Interviewer: The target is a putative pre-16S rRNA nuclease: MTGDRKPAPTCAAVAVLAFDFGTRRIGVAVGNTLVRVAHPLATIEQERNKRFDSIAELINEWRPAILVVGLPLHADGTEHAMTERARRFARQLQGRFRLAVEFSDERWTTELAQAALDAQGTQGTVARGARDQVAAQLILQSWLDQHERTPGRT

The starting minibinder is: QSIVEILEEAGMTPKQAVMVGIDYIIEAARNKNNPELFREYAENAAEILKEYREEARKLLEEHKESLKEILKRYGYDYEEMMKLLKKLQ

Predicted complex (target, then binder):
């Protein structure tokens, strides 16, 4: 059926937020399943009682249907201490906000984000906050790329 | 079906819709050497920005420097893109 009807997106276009979870900072990115371009959005500094308030504000603003959490793994795919912390963070997101939470395998995302910022000339302490957002952007872009709508592909 | 109709059927807010418009700006630049895709994406962006003028003004201002760098990476001048989008509106 090459052109008679192009109507119904059976997978609704939805907003997606992605998180690069860290013990000190959380990078956030936003995108959608229609055009599938990830954007860096925010960096949340880890203050114990306020990080989920900040996340709630972003969720209220962007109304995502899906949340994505980067799953930090060793290069060989094995888990390490941050992996379990990211899984716990995902459970907290699911329990607090009752949204679908998915993972994206993000080996090397911090190093790639730093390399991208170095290429742009971003430096210093400003780079740390921007790096977390870029890492979240890479997480989200990877997820969007893997979940590109192609039903005939299965 | 127009892009604005698609966004309305999806229940997108003006903010979500304008971010889709910004996404089309980026994709237009990424496809600048494919005239059919470039035209389609630029026209979609222009239509969205026209429909949601107030939110578009706010978000384009907020994301100006990031968008400028992204366009430069794809070899497209930010001012040329904005000028084209206004012309298409």
């Amino acid at each position: 059926m090459t052109g008679d009807r192009k109507p119904a997106p059976t997978c609704a276009a939805v907003a997606v937020l992605a998180f690069d979870f860290g013990t000190r900072r959380i990078g956030v990115a936003v995108g959608n399943t229609l055009v599938r371009v990830a954007h860096p959005l925010a960096t949340i500094e880890q203050e114990r009682n306020k990080r989920f308030d900040s996340i709630a504000e972003l969720i209220n603003e962007w109304r995502p249907a899906i949340l994505v959490v980067g799953l930090p793994l060793h290069a060989d795919g094995t888990e390490h201490a941050m992996t379990e912390r990211a899984r716990r963070f995902a459970r907290q997101l699911q329990g607090r906000f009752r949204l679908a939470v998915e993972f994206s395998d993000e080996r090397w995302t911090t190093e790639l984000a730093q390399a991208a910022l170095d290429a742009q000339g971003t430096q210093g302490t400003v780079a740390r906050g921007a790096r977390d957002q870029v890492a979240a952007q890479l997480i989200l872009q990877s997820w969007l790329d893997q979940h590109e709508r192609t039903p005939g592909r299965t | 079906q127009s892009i604005v109709e698609i966004l309305e059927e999806a229940g997108m807010t003006p903010k979500q819709a304008v971010m889709v418009g910004i996404d089309y700006i980026i994709e237009a630049a990424r496809n600048k050497n494919n005239p059919e895709l470039f035209r389609e994406y630029a026209e979609n962006a222009a239509e969205i920005l026209k429909e949601y003028r107030e939110e578009a003004r706010k978000l384009l201002e907020e994301h100006k420097e990031s968008l400028k760098e992204i366009l430069k990476r794809y070899g497209y001048d930010y001012e040329e893109m904005m000028k084209l989008l206004k012309k298409l509106q």

Designer: All structures and outcomes here come from a structural model, so they are plausible predictions that remain unmeasured.

Interviewer: The first step makes binder edits M19V and R73V. Met19, in helix 2, rests against target His39 and Trp62; Arg73, in helix 4, grazes target Gln120. Does binding rise?

Designer: No, predicted binding falls, so the start remains the working design. The variant has no reliable placement. Valine may be too short to reach those rings, though either edit could be responsible.

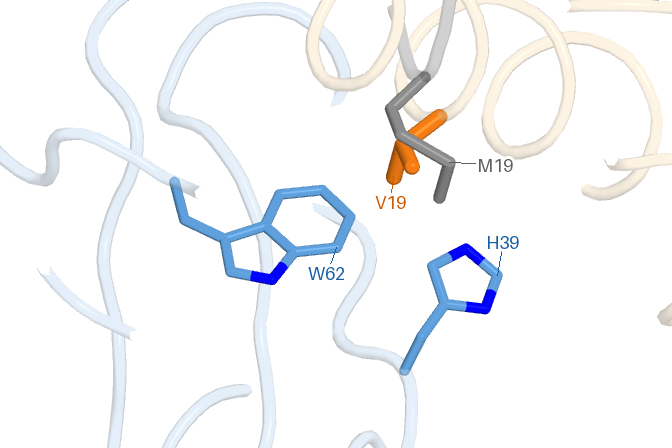
M19V beside target His39 and Trp62, with the old side chain gray, the new one orange and target residues blue. Here and below, any dashes link polar atoms that lie close in one sampled model; the text counts only contacts that most of the models share.

Interviewer: Gln1, in the binder's opening loop, has no consistent target contact. Does Q1I make a better binder?

Designer: No, a worse one is predicted, with an uncertain position on the target. The contacts don't explain why.

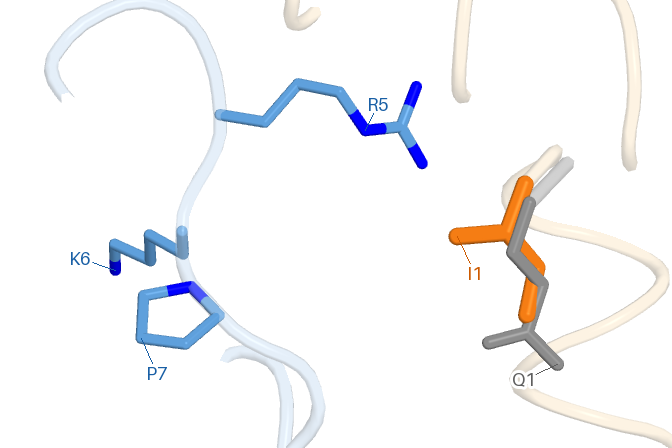
Q1I with target Arg5, Lys6 and Pro7.

Interviewer: Binder Asp23, in helix 2, hydrogen-bonds to target Asn32 and His39 and touches Val35 and Val37. Does D23I compromise binding?

Designer: Yes, in the prediction it does, and no clear docking emerges. Isoleucine's side chain cannot make those hydrogen bonds, which probably matters.

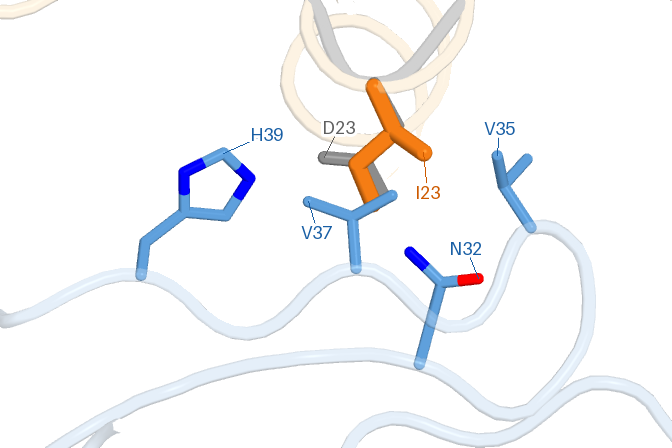
D23I overlaid on the earlier pose, with target Asn32, Val35, Val37 and His39.

Interviewer: Binder Glu27, a turn further along, lies against target Val37. Is binding impaired by E27I?

Designer: Not at all; predicted binding is enhanced, and the edit joins the working design. Ile27 meets target Val35, and a hydrophobic side chain likely suits these valines better than a charged one.

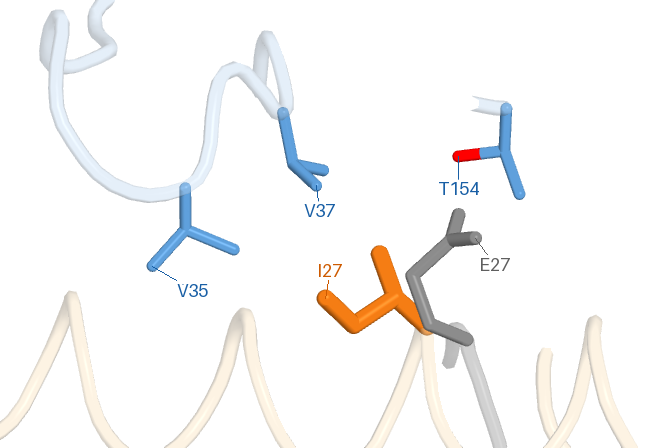
E27I with target Val35, Val37 and Thr154.

Interviewer: Consider A10S with D23S. Binder Ala10, in helix 1, touches target Ala13, while Asp23 bonds to target Asn32 and His39. Does the pair raise, lower or preserve binding?

Designer: It raises predicted binding, and both edits stay. Ser10 only brushes target Ala13, Ser23 keeps aspartate's contacts, and binder Val20 now meets target Asn32. Serine may offer the same bonds without burying a charge, but neither edit is isolated.

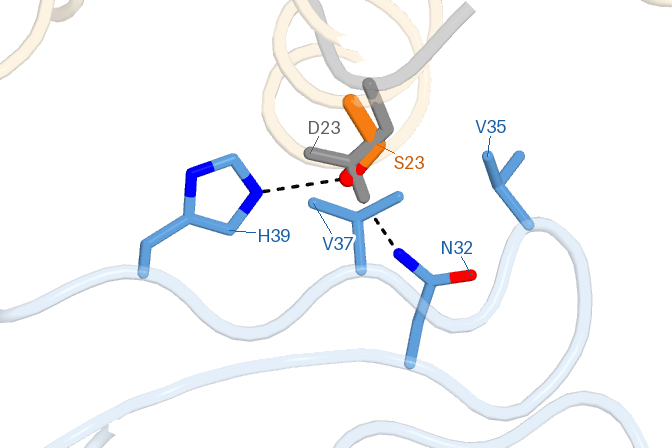
D23S with target Asn32, Val35, Val37 and His39.

Interviewer: Binder Ser10 brushes target Ala13, and Ser66, in helix 4, skims target Pro40. Does binding rise after S10A and S66I?

Designer: No, it is predicted to fall sharply, with no dependable pose. Isoleucine might crowd target Pro40, though reverting position 10 could contribute.

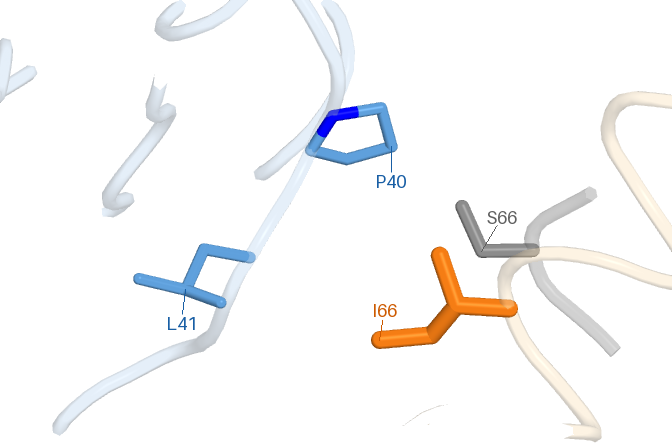
S66I with target Pro40 and Leu41.

Interviewer: Binder Lys15, in helix 2, lies against target Glu61 and Trp62, forming a salt bridge with the glutamate. Does K15E make a better binder?

Designer: No, a far worse one is predicted, without a settled placement. Reversing the charge likely turns attraction to target Glu61 into repulsion.

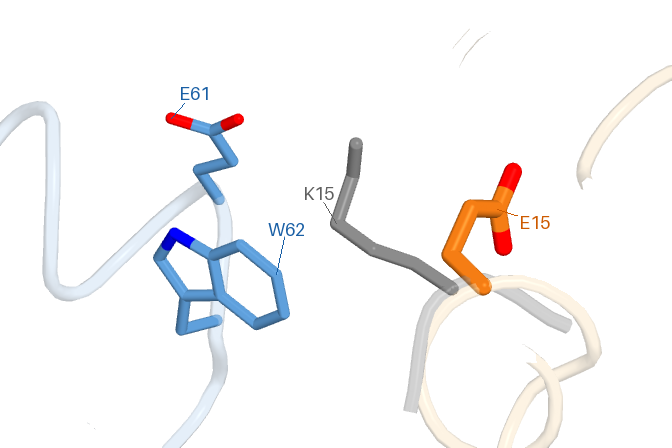
K15E overlaid on the earlier pose, with target Glu61 and Trp62.

Interviewer: Binder Val20 touches target Asn32, and Ser23 bonds to target Asn32 and His39. Do V20A and S23Q compromise binding relative to the working design?

Designer: Yes, severely in the prediction, which leaves the docking unresolved. Glutamine may be too long here, alanine may give up useful packing, or both.

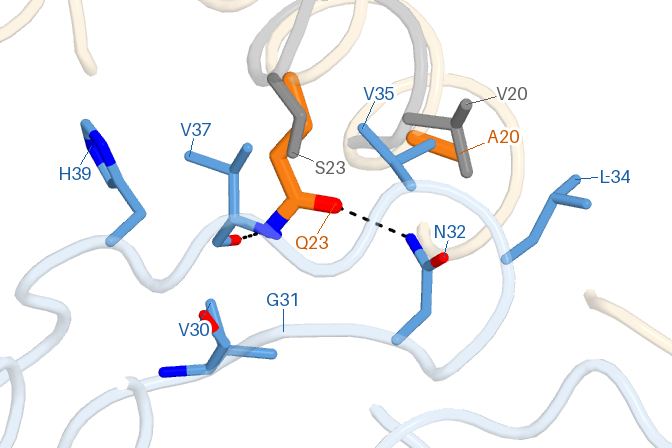
S23Q and V20A with target residues including Asn32, Val35, Val37 and His39.

Interviewer: Binder Glu69, in helix 4, just reaches target Gln120. Is binding impaired by E69S?

Designer: Not at all; modelled binding is greatly enhanced, and the edit is kept. Ser69 hydrogen-bonds to target Gln120, perhaps because the shorter side chain places its hydroxyl well for that amide.

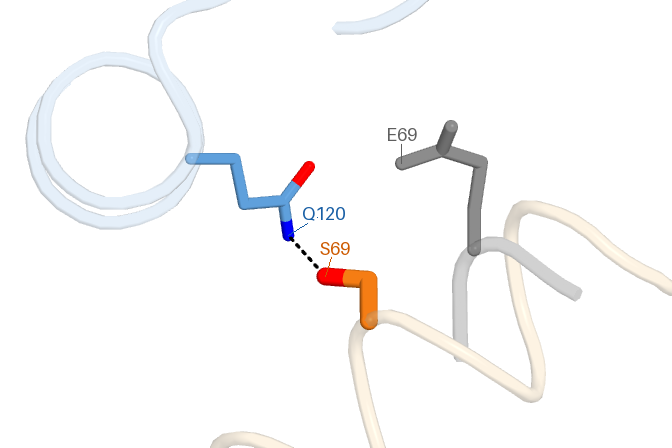
E69S with target Gln120.

Interviewer: Consider I3V with S66A. Binder Ile3, in helix 1, grazes target Leu34, and Ser66 skims target Pro40. Is binding raised, lowered or preserved?

Designer: Lowered greatly, the model predicts, with no trustworthy arrangement. Such faint contacts don't explain so large a loss.

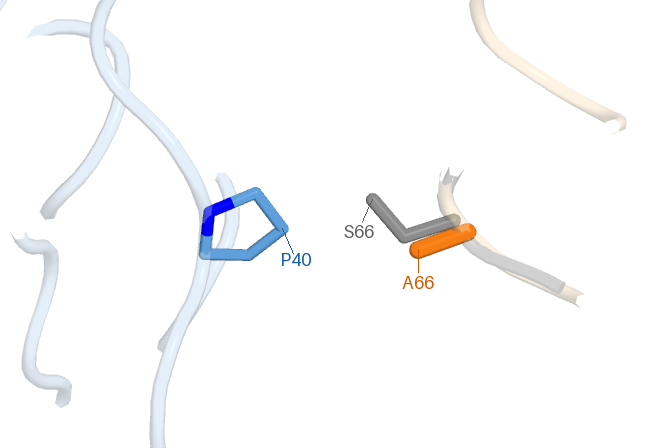
S66A overlaid on the earlier pose, with target Pro40.

Interviewer: Binder Gln16, in helix 2, touches target Ala15 and hydrogen-bonds to the backbone of target Trp62 and Arg63. Binder His63, in helix 4, grazes target Pro40 and Leu41. Does binding rise after Q16G and H63R?

Designer: Yes, predicted binding rises, and both enter the working design. Gly16 hardly reaches target Trp62, while binder Arg63 bonds to target Pro40's backbone. Binder Thr13 gains a bond to target Glu61's backbone and contact with target Arg63, though binder Ile22 and Ile26 leave target His39 and Val37. Glycine may let the neighbouring loop approach, but arginine's bond could matter as much.

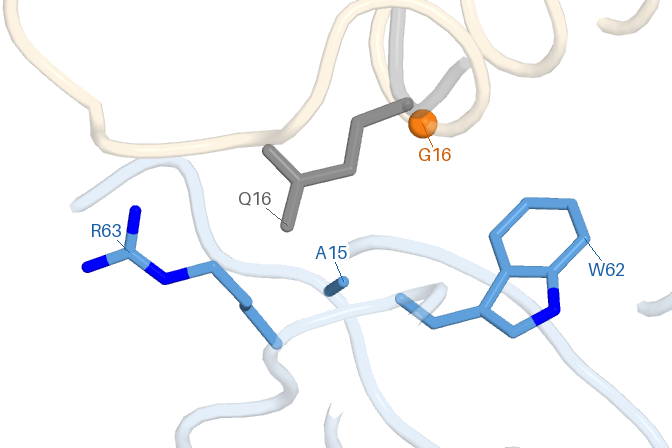
Q16G with target Ala15, Trp62 and Arg63.

Interviewer: With binder Gly16 hardly reaching target Trp62, does G16L make a better binder?

Designer: No, a worse one is predicted. Leu16 meets target Ala15 and the binder shifts, restoring its Ile22 and Ile26 contacts. However, binder Ser10 leaves target Ala13, Met12 leaves target Val14, and Thr13 loses its hydrogen bond. Bulk here seems to pry the loop away.

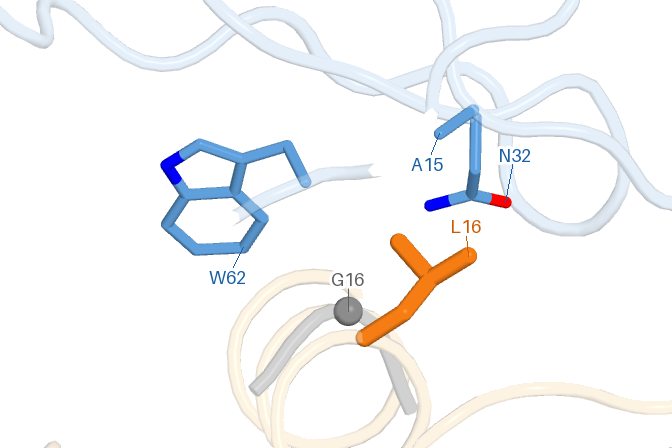
G16L with target Ala15, Asn32 and Trp62.

Interviewer: Binder Met12, in that loop, covers target Ala13 and Val14, while Gly16 sits by target Trp62. Do M12L and G16Y compromise binding?

Designer: Yes, the predicted loss is large. Leu12 keeps only target Ala13. Tyr16 contacts target Val14, Ala15 and Asn32, bonding to the backbone of the first two. Other contacts appear too, but binder Ser10's contact and Thr13's bond vanish again. Seating the loop may matter more than adding contacts.

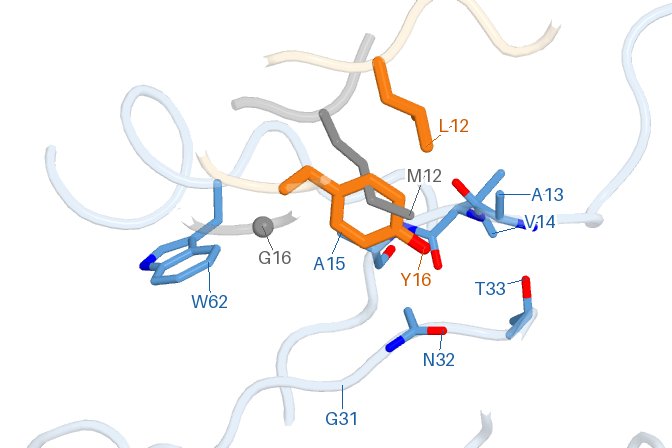
G16Y and M12L with target residues including Ala13, Val14, Ala15 and Asn32.

Interviewer: In helix 2, binder Met19 meets target His39 and Trp62, and Tyr24 leans on target Val35. Is binding impaired by M19Y with Y24Q?

Designer: Yes, modelled binding is impaired. Both positions keep their partners, Tyr19 adds target Val30, and binder Val20 and Ile27 gain valine contacts. But binder Arg63 loses its bond to target Pro40, possibly because the bulkier ring nudges helix 4. Either edit could be the cause.

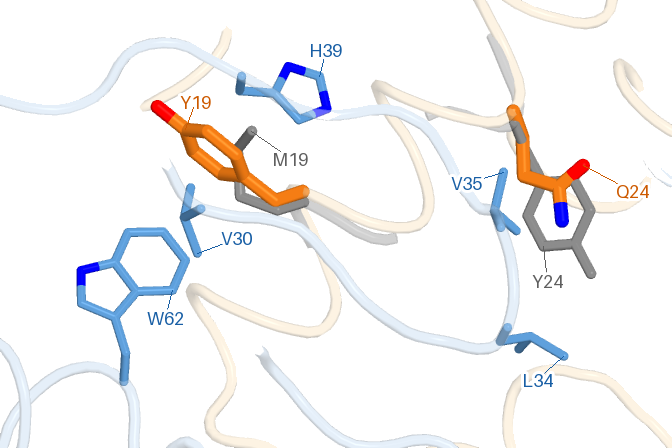
M19Y and Y24Q with target Val30, Leu34, Val35, His39 and Trp62.

Interviewer: Consider S23P. Binder Ser23 now bonds to target His39 and nestles against Val35 and Val37. Does this step raise, lower or preserve binding?

Designer: It lowers predicted binding steeply, and no convincing pose remains. Proline removes the hydroxyl and probably distorts helix 2.

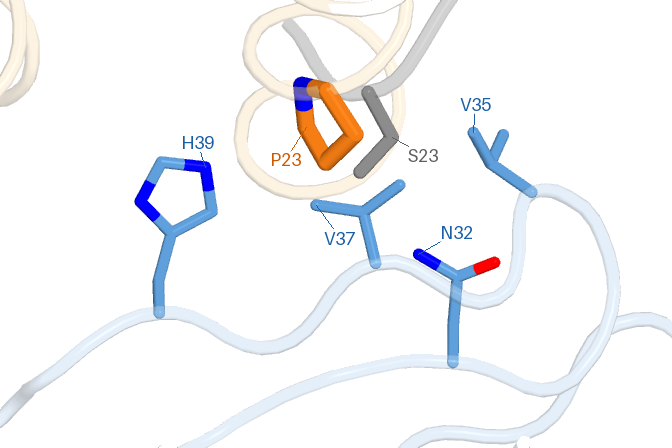
S23P with target Asn32, Val35, Val37 and His39.

Interviewer: Binder Met12 covers target Ala13 and Val14, and binder Arg63 bonds to target Pro40's backbone. Does binding rise after M12N and R63H?

Designer: No, computed binding falls a long way, and the placement is uncertain. Asparagine may be too polar for that patch and histidine too short for the bond; their effects aren't separated.

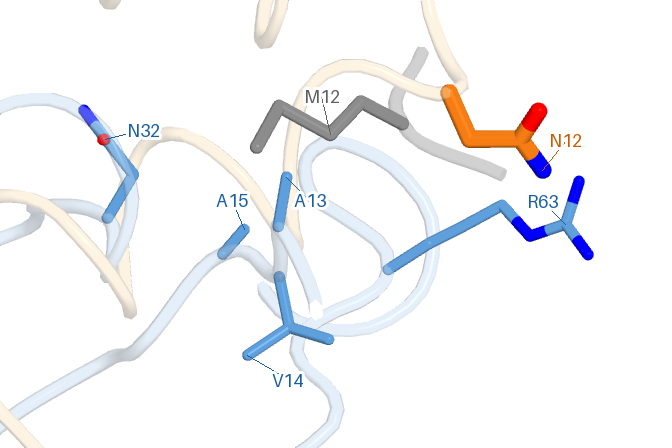
M12N overlaid on the earlier pose, with target residues including Ala13, Val14 and Ala15.

Interviewer: Binder Thr13, in the loop, bonds to target Glu61's backbone and touches target Trp62 and Arg63. Binder Ile27 meets target Val35. Do T13V and I27M make a better binder?

Designer: No, it's predicted to be about the same, so neither is kept. Val13 retains the packing without the bond, and Met27 meets target Val37 instead. The bond may be dispensable, unless methionine compensates.

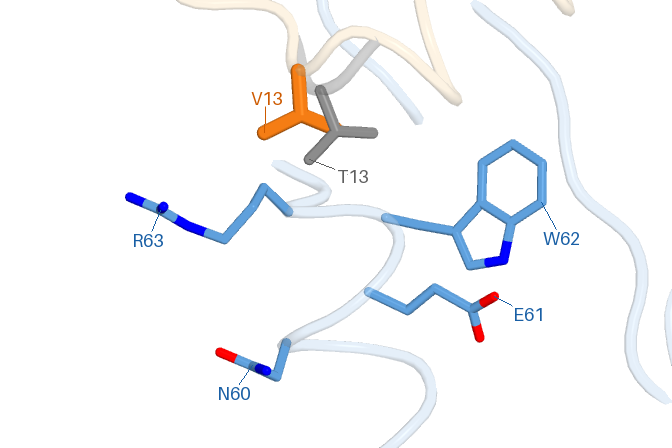
T13V with target Asn60, Glu61, Trp62 and Arg63.

Interviewer: Which design is best overall?

Designer: The one carrying A10S, Q16G, D23S, E27I, H63R and E69S, predicted to bind far better than the start, with a confidently modelled interface: QSIVEILEESGMTPKGAVMVGISYIIIAARNKNNPELFREYAENAAEILKEYREEARKLLEERKESLKSILKRYGYDYEEMMKLLKKLQ

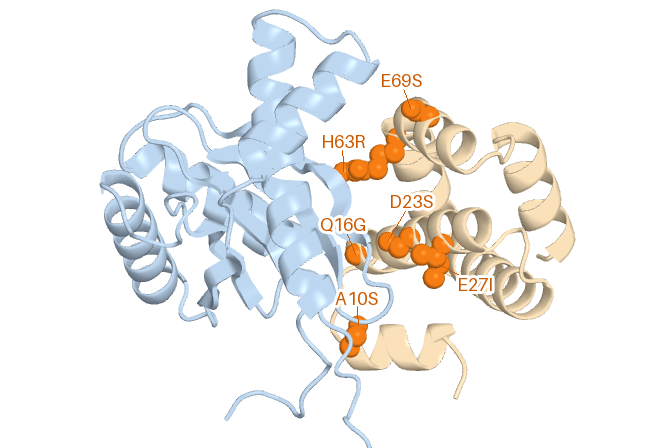
The final complex, with the target pale blue, the binder pale orange and side chains that differ from the start as orange spheres.

Interviewer: What does this target want from a binder?

Designer: The predictions favor an interface built on binder helix 2: a positive Lys15 for target Glu61, a flexible, hydrophobic Met19 for target His39 and Trp62, Val20 against target Asn32, and a small, polar Ser23 for target His39. Binder Tyr24 and a hydrophobic residue at 27 cover the target's valine patch.

They also favor a nonpolar Met12 against target Ala13 and Val14, and glycine at binder position 16 together with an Arg63 that reaches the target's backbone. Serine is favored at 69, although its bond to target Gln120 is not among the final contacts.

They argue against a negative charge at binder position 15, bulk at 16, and isoleucine or proline at 23. Replacing binder Met12, Met19 or Ser66 also looks risky, though that evidence comes only from paired edits.